Client: Which surface of the target, Stage 0 sporulation protein A homolog from bacteria, does this 63-residue minibinder cover?

Target sequence: MIDIYYVEDDENIARIVKEYLEQRSCRVSVFHTIAAAQKAFEGHVPAAALVDWNMPDGRGDSLCRWIRSRWKELPLIFLTVRGDSRDIVSGFENGADDYVVKPFELEVLYSRVRALLRRAGNVPEQYLSCDSVRLDQNRMMVFCGEEEITLSQSEYQLLLLLIRNKGKTVTRERILQQLWDSNGSYVNDNTLTVTMKRLREKLHNPSCIKTIRSFGYRMEDTL

Starting binder: SFRRLYLVPLRKPGSKEVKWVVIEVQTEEDDREIRRLLELLKEDPDDEEAHRQMYELYKRIYQ

The predicted pose of the binder on its target:
């Protein structure tokens, strides 16, 4: 259950957005003024905040500045009527992490909330990703951009191990041990080298999979 | 079942004031129409015809 503060003065919009998000494993507390939101923050800090630009007692960027001065890493999303660069710059200069311009589909708002919480480590990702490579563990599906990639069992398990450890070097020994332990199949150094080559070719030789000479491999975002 | 929620602007005929509302879209035809109108309003937020059509869409869905 993800705890969210939503600062919005329109009661009908707030109710509908709250209900939409609460169907998606969120708990949403709504505040109709900046002052009410500030008081609530002093008693409890949520996992993220959604802040509307226009409030009856001030502007949303002033609330974001107040929040950021106190909680440096709290995920903040602005909801704004305009894509005007001055409004966007003001929001980011005052600490907003992202913005959503009205009008929008509510699913887009939810997507941005999820993405921001995932970067902050508060929501487990349903998909694992690195650059354009995406891995869906539940369906055992892999994508590169829009293209679905068919992998062998060994190639899939290799990718899964690397992408789970994104940013860290995975040693050849650990790969051999884990692939052996996971399905009882034998994978040796020659088999690993061939499997890695095939995996890279199927993913169109991505820059995000790196060979760390004498140690192993590392998958990391390059974009 | 098909169900999508959009936060959209409403401008009544003869008014210059925009009220923000949520529209629930339950058909693919209405979804295509609202998406088209949203793209027009992104490019020109003052597009008078797009606002008129959005208002008519709202009336049709909730009338």

Consultant: It covers a helix bearing Ile13, Ile16 and Tyr20, the loop from Lys102 to Glu105, the helical Leu106 just beyond, and Val81 in another loop. All structures and outcomes here are computed predictions, not measurements. Each trial is compared with the incumbent, the best design so far.

Client: Does Trp20Asn leave predicted binding unchanged?

Consultant: No, predicted binding goes down sharply. Trp20, on the binder's second strand, rests against the target's Val81, Lys102 and Pro103. With asparagine, no reliable bound arrangement emerges. A small polar amide probably cannot replace the broad ring covering that patch.

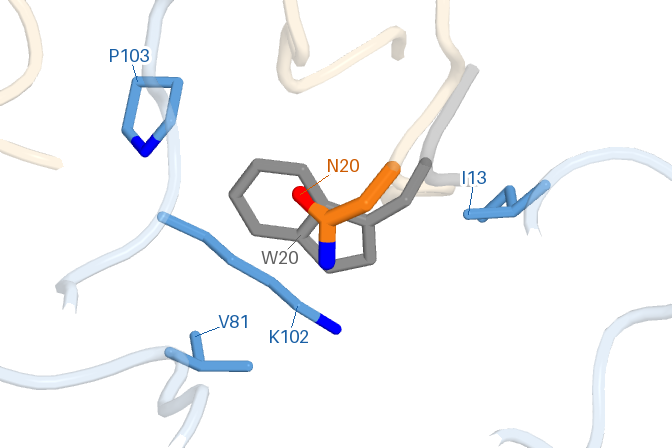
Trp20Asn is overlaid on the incumbent's pose, with the old side chain gray, the new one orange, and target residues Ile13, Val81, Lys102 and Pro103 blue. Throughout, dashed lines are the polar contacts of just the one model drawn; the discussion ignores those that don't recur across predictions.

Client: Does Tyr6Asn weaken the modelled interaction?

Consultant: Yes, it weakens the modelled interaction greatly. Tyr6, on the binder's first strand, lies against the target's Glu105, while the variant cannot be placed with confidence. Asparagine offers less surface and suits strands less well, and either could matter.

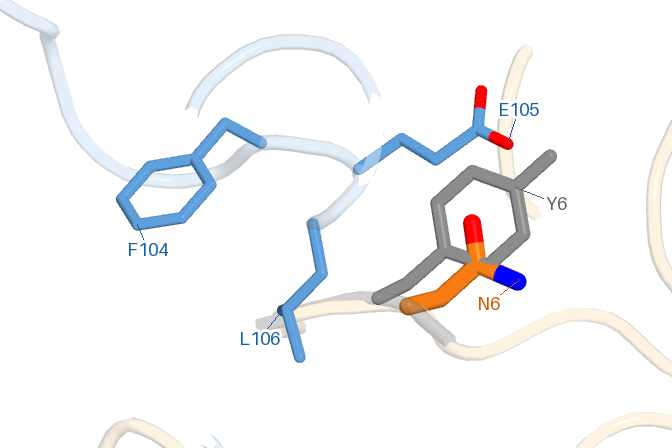
Tyr6Asn is overlaid on the incumbent's pose beside target residues Phe104, Glu105 and Leu106.

Client: How does Ile61Leu fare against the incumbent?

Consultant: It is predicted to fare about equally. Neither side chain makes a consistent target contact from this spot on the binder's second helix, so the similarity is unsurprising. The starting design stays.

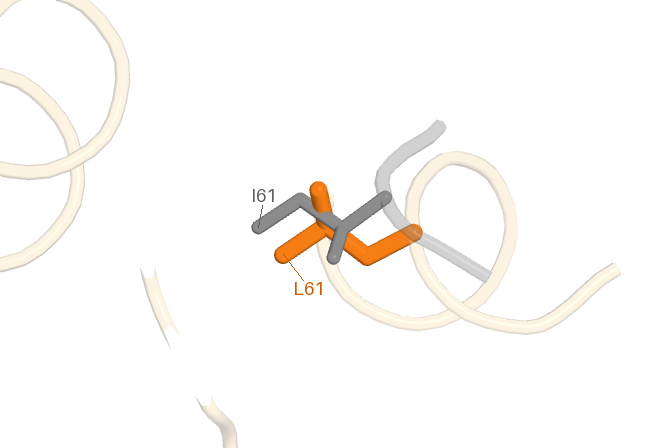
Ile61Leu is shown with no target residue near enough to draw.

Client: What happens to computed affinity when Val8Trp is introduced?

Consultant: Computed affinity falls. Val8, on the binder's first strand, only grazes the target's Pro103. Tryptophan presses against that proline, but the salt bridge between binder Arg35 and target Glu105 disappears. Accommodating the ring may cost more than the added contact returns.

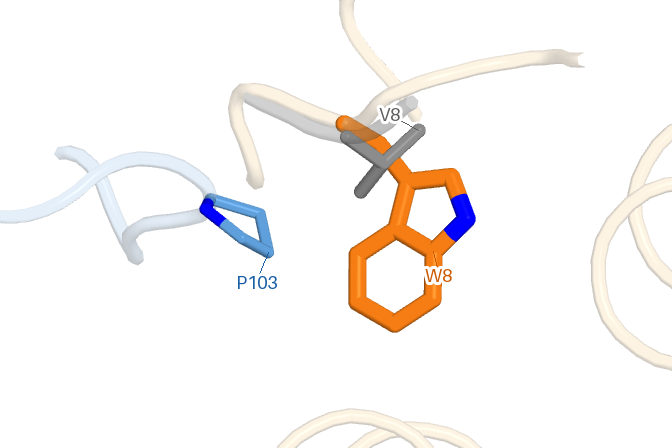
Val8Trp is shown beside the target's Pro103.

Client: What happens to binding in the Val22Tyr variant?

Consultant: It is expected to drop steeply. Val22, on the binder's second strand, meets Ile16 on the target helix. Tyrosine leaves no dependable pose to inspect, though its large, rigid ring may be too bulky for that space.

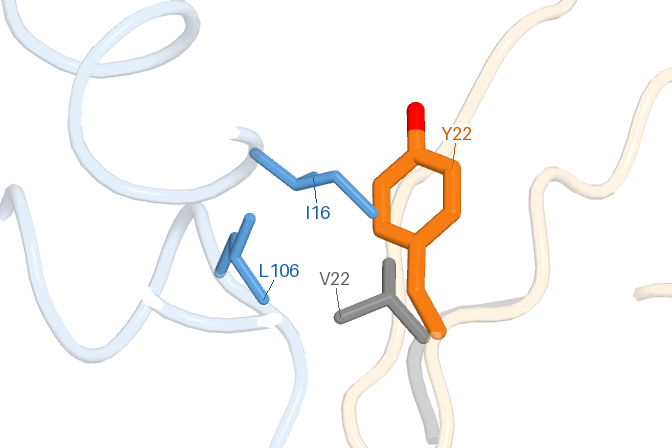
Val22Tyr is overlaid on the incumbent's pose near target residues Ile16 and Leu106.

Client: Should I expect Leu7Pro to boost binding?

Consultant: No, expect a large decline. Leu7, on the binder's first strand, touches the target's Ile13, Lys102 and Phe104, and its backbone hydrogen-bonds to that of Phe104. The variant's placement is uncertain. Proline lacks a backbone NH and distorts strands, so it plausibly disrupts this pairing.

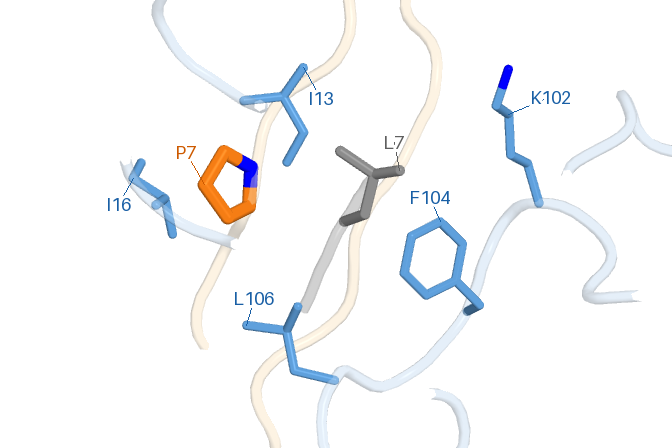
Leu7Pro is shown among target residues Ile13, Ile16, Lys102, Phe104 and Leu106.

Client: Does Leu7Arg leave predicted binding unchanged?

Consultant: No, predicted binding goes far down, and no trustworthy complex emerges. Arginine can still make backbone hydrogen bonds, which suggests that the side chain matters too. Its length and charge seem ill suited to leucine's place beside the target's nonpolar Ile13 and Phe104 and positive Lys102.

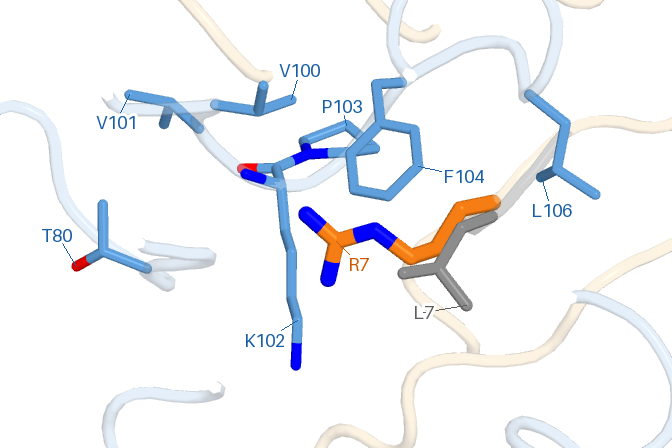
Leu7Arg is overlaid on the incumbent's pose near target residues including Val101, Lys102, Pro103 and Phe104.

Client: Does Leu38Ile weaken the modelled interaction?

Consultant: No, the modelled interaction tightens greatly, and this variant becomes the incumbent. Both side chains reach the target's Pro103 from the binder's first helix, but with isoleucine the binder shifts. Its Leu7 trades target Ile13 for Ile16, its Val8 settles onto Pro103, and its Trp20 gains a backbone hydrogen bond to target Asn12. Binder Leu5 stops packing against target Leu106. Isoleucine branches closer to the backbone than leucine, which may seat the binder better around the proline.

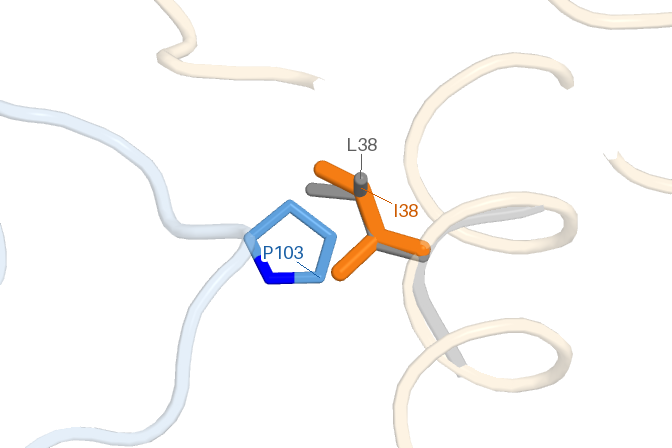
Leu38Ile is shown beside the target's Pro103, with the old binder laid onto the new pose.

Client: How does Leu5His fare compared with this incumbent?

Consultant: It is predicted to fare worse. Leu5, on the binder's first strand, leans on the target's Tyr20 and pairs backbone to backbone with Leu106. Histidine keeps both contacts, and it and binder Val22 also pack against Leu106. The contacts therefore don't explain the decline, although a polar ring may suit these largely nonpolar neighbours less well.

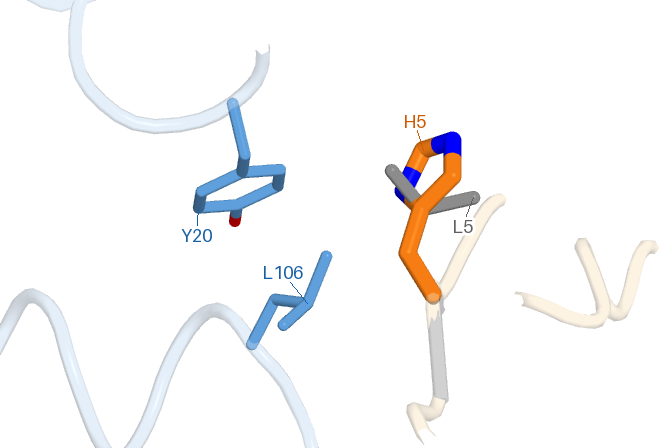
Leu5His is shown with target residues Tyr20 and Leu106.

Client: What happens to computed affinity when Val22Gln is introduced?

Consultant: Computed affinity rises, so Val22Gln joins Leu38Ile in the incumbent. Glutamine keeps valine's contact with the target's Ile16 and also reaches Leu106. Binder Leu7 regains target Ile13, while binder Trp20 loses its hydrogen bond to Asn12. A slim, flexible side chain may provide reach without tyrosine's bulk, though the tyrosine variant also lacks Leu38Ile, which limits the comparison.

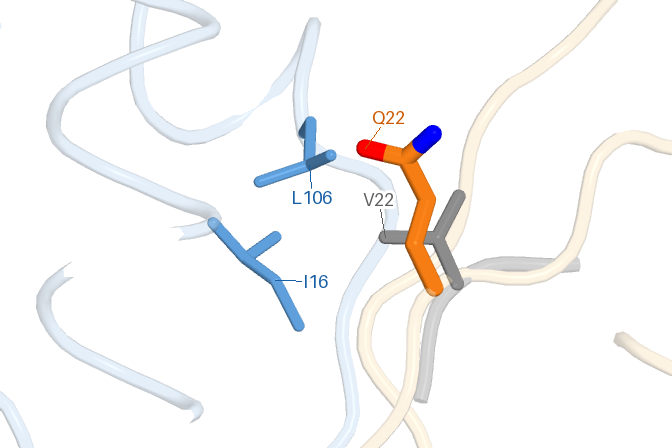
Val22Gln is shown with target residues Ile16 and Leu106.

Client: What happens to binding in the Leu7Met variant?

Consultant: It is expected to go down. Leucine now sits against the target's Ile13, Ile16 and Phe104. Methionine retains these and the backbone bond to Phe104, and adds Lys102, so the contacts offer no clear cause. Perhaps branched leucine fits more snugly and gives up less freedom on binding.

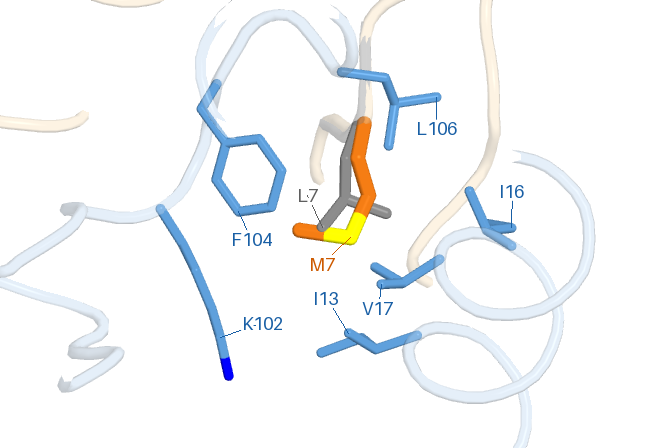
Leu7Met is shown among target residues including Ile13, Ile16, Lys102 and Phe104.

Client: Should I expect Ile38Val to boost binding?

Consultant: No, expect essentially no change, and Ile38 stays. Valine meets the target's Pro103 as isoleucine does. Both branch at the first side-chain carbon, unlike leucine, supporting the idea that shape matters more here than one extra carbon.

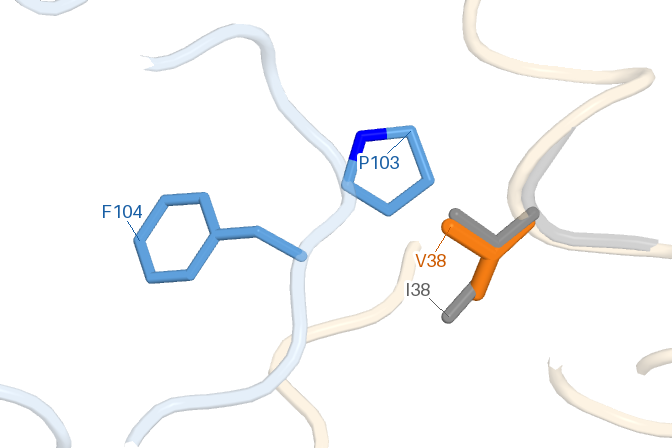
Ile38Val is shown near target residues Pro103 and Phe104, with the old binder laid onto the new pose.

Client: Does Lys42Gln leave predicted binding unchanged?

Consultant: Yes, predicted binding is about the same, and lysine is retained. From the binder's first helix, Lys42 lies against the target's Val101 and Pro103. Glutamine hydrogen-bonds to the backbone of both but packs only against Val101. The new bonds may merely offset the lost packing and the cost of displacing water.

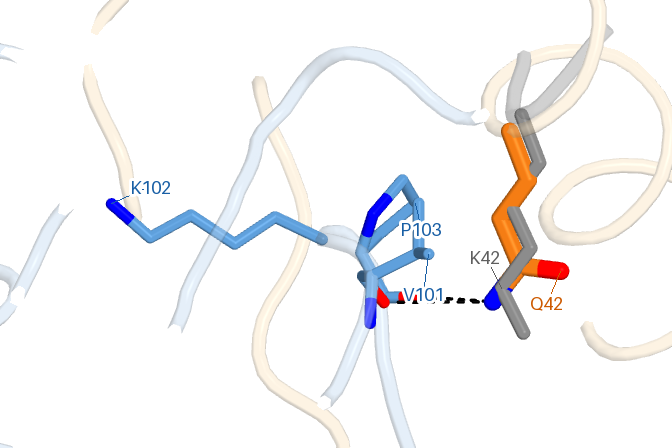
Lys42Gln is shown with target residues Val101, Lys102 and Pro103.

Client: Does Pro45Tyr weaken the modelled interaction?

Consultant: No, the modelled interaction is essentially unaffected, and the incumbent stands. Pro45, in a binder loop, touches the target's Val81 and Arg82, whereas tyrosine touches only Val81. This position appears to have room for a ring without profiting from it.

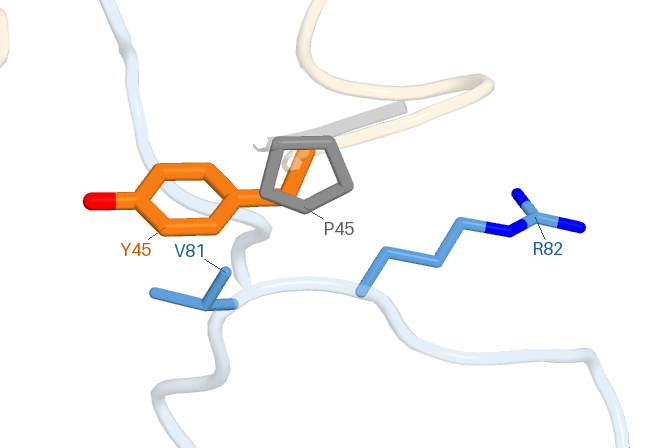
Pro45Tyr is shown beside target residues Val81 and Arg82.

Client: Briefly, how does Trp20Ile fare against the incumbent?

Consultant: It is predicted to fare far worse. The incumbent's Trp20 spans the target's Ile13, Lys102 and Pro103, and isoleucine yields no convincing placement. Since nonpolar isoleucine and polar asparagine both fall so short, the breadth of the ring probably matters beyond its hydrophobicity.

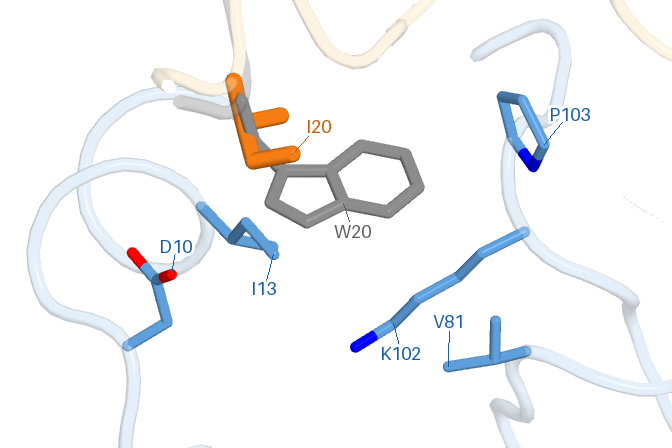
Trp20Ile is overlaid on the incumbent's pose near target residues Asp10, Ile13, Val81, Lys102 and Pro103.

Client: Which design ranks best overall?

Consultant: Val22Gln+Leu38Ile, which is predicted to bind far better than the start and has a confidently modelled interface.

Its sequence: SFRRLYLVPLRKPGSKEVKWVQIEVQTEEDDREIRRLIELLKEDPDDEEAHRQMYELYKRIYQ

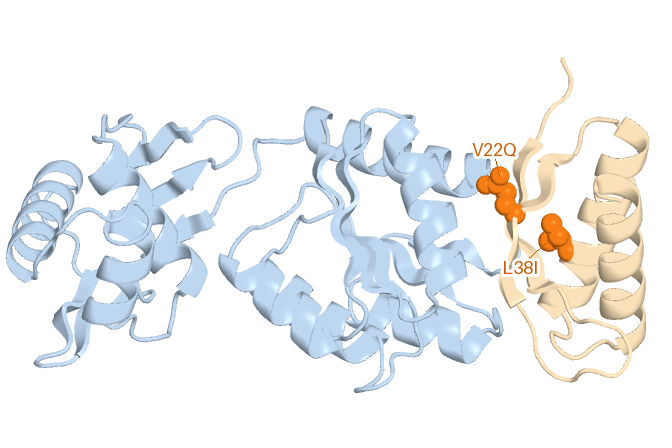
The whole complex shows the target in pale blue and the binder in pale orange, with the Val22Gln+Leu38Ile side chains as orange spheres.

Client: What does this target want from a binder?

Consultant: The predictions favor a strand whose backbone pairs with the target's Leu106 and Phe104 through binder positions 5 and 7, with leucine preferred at both. Between them, Tyr6 lies against target Glu105, which also forms a salt bridge with binder Arg35.

Around the target's Pro103, they favor a broad tryptophan at binder position 20 and a beta-branched isoleucine or valine at 38. At 22 they favor glutamine, reaching both Ile16 and Leu106 on the target. Binder positions 42, 45 and 61 each tolerate the one mutation tried.

The predictions argue against shrinking the binder's aromatics at 6 and 20, placing proline, arginine or methionine at 7 or histidine at 5, and adding bulky rings at 8 or 22. They appear to reward fit over added contact, since several variants touch more of the target yet rank lower.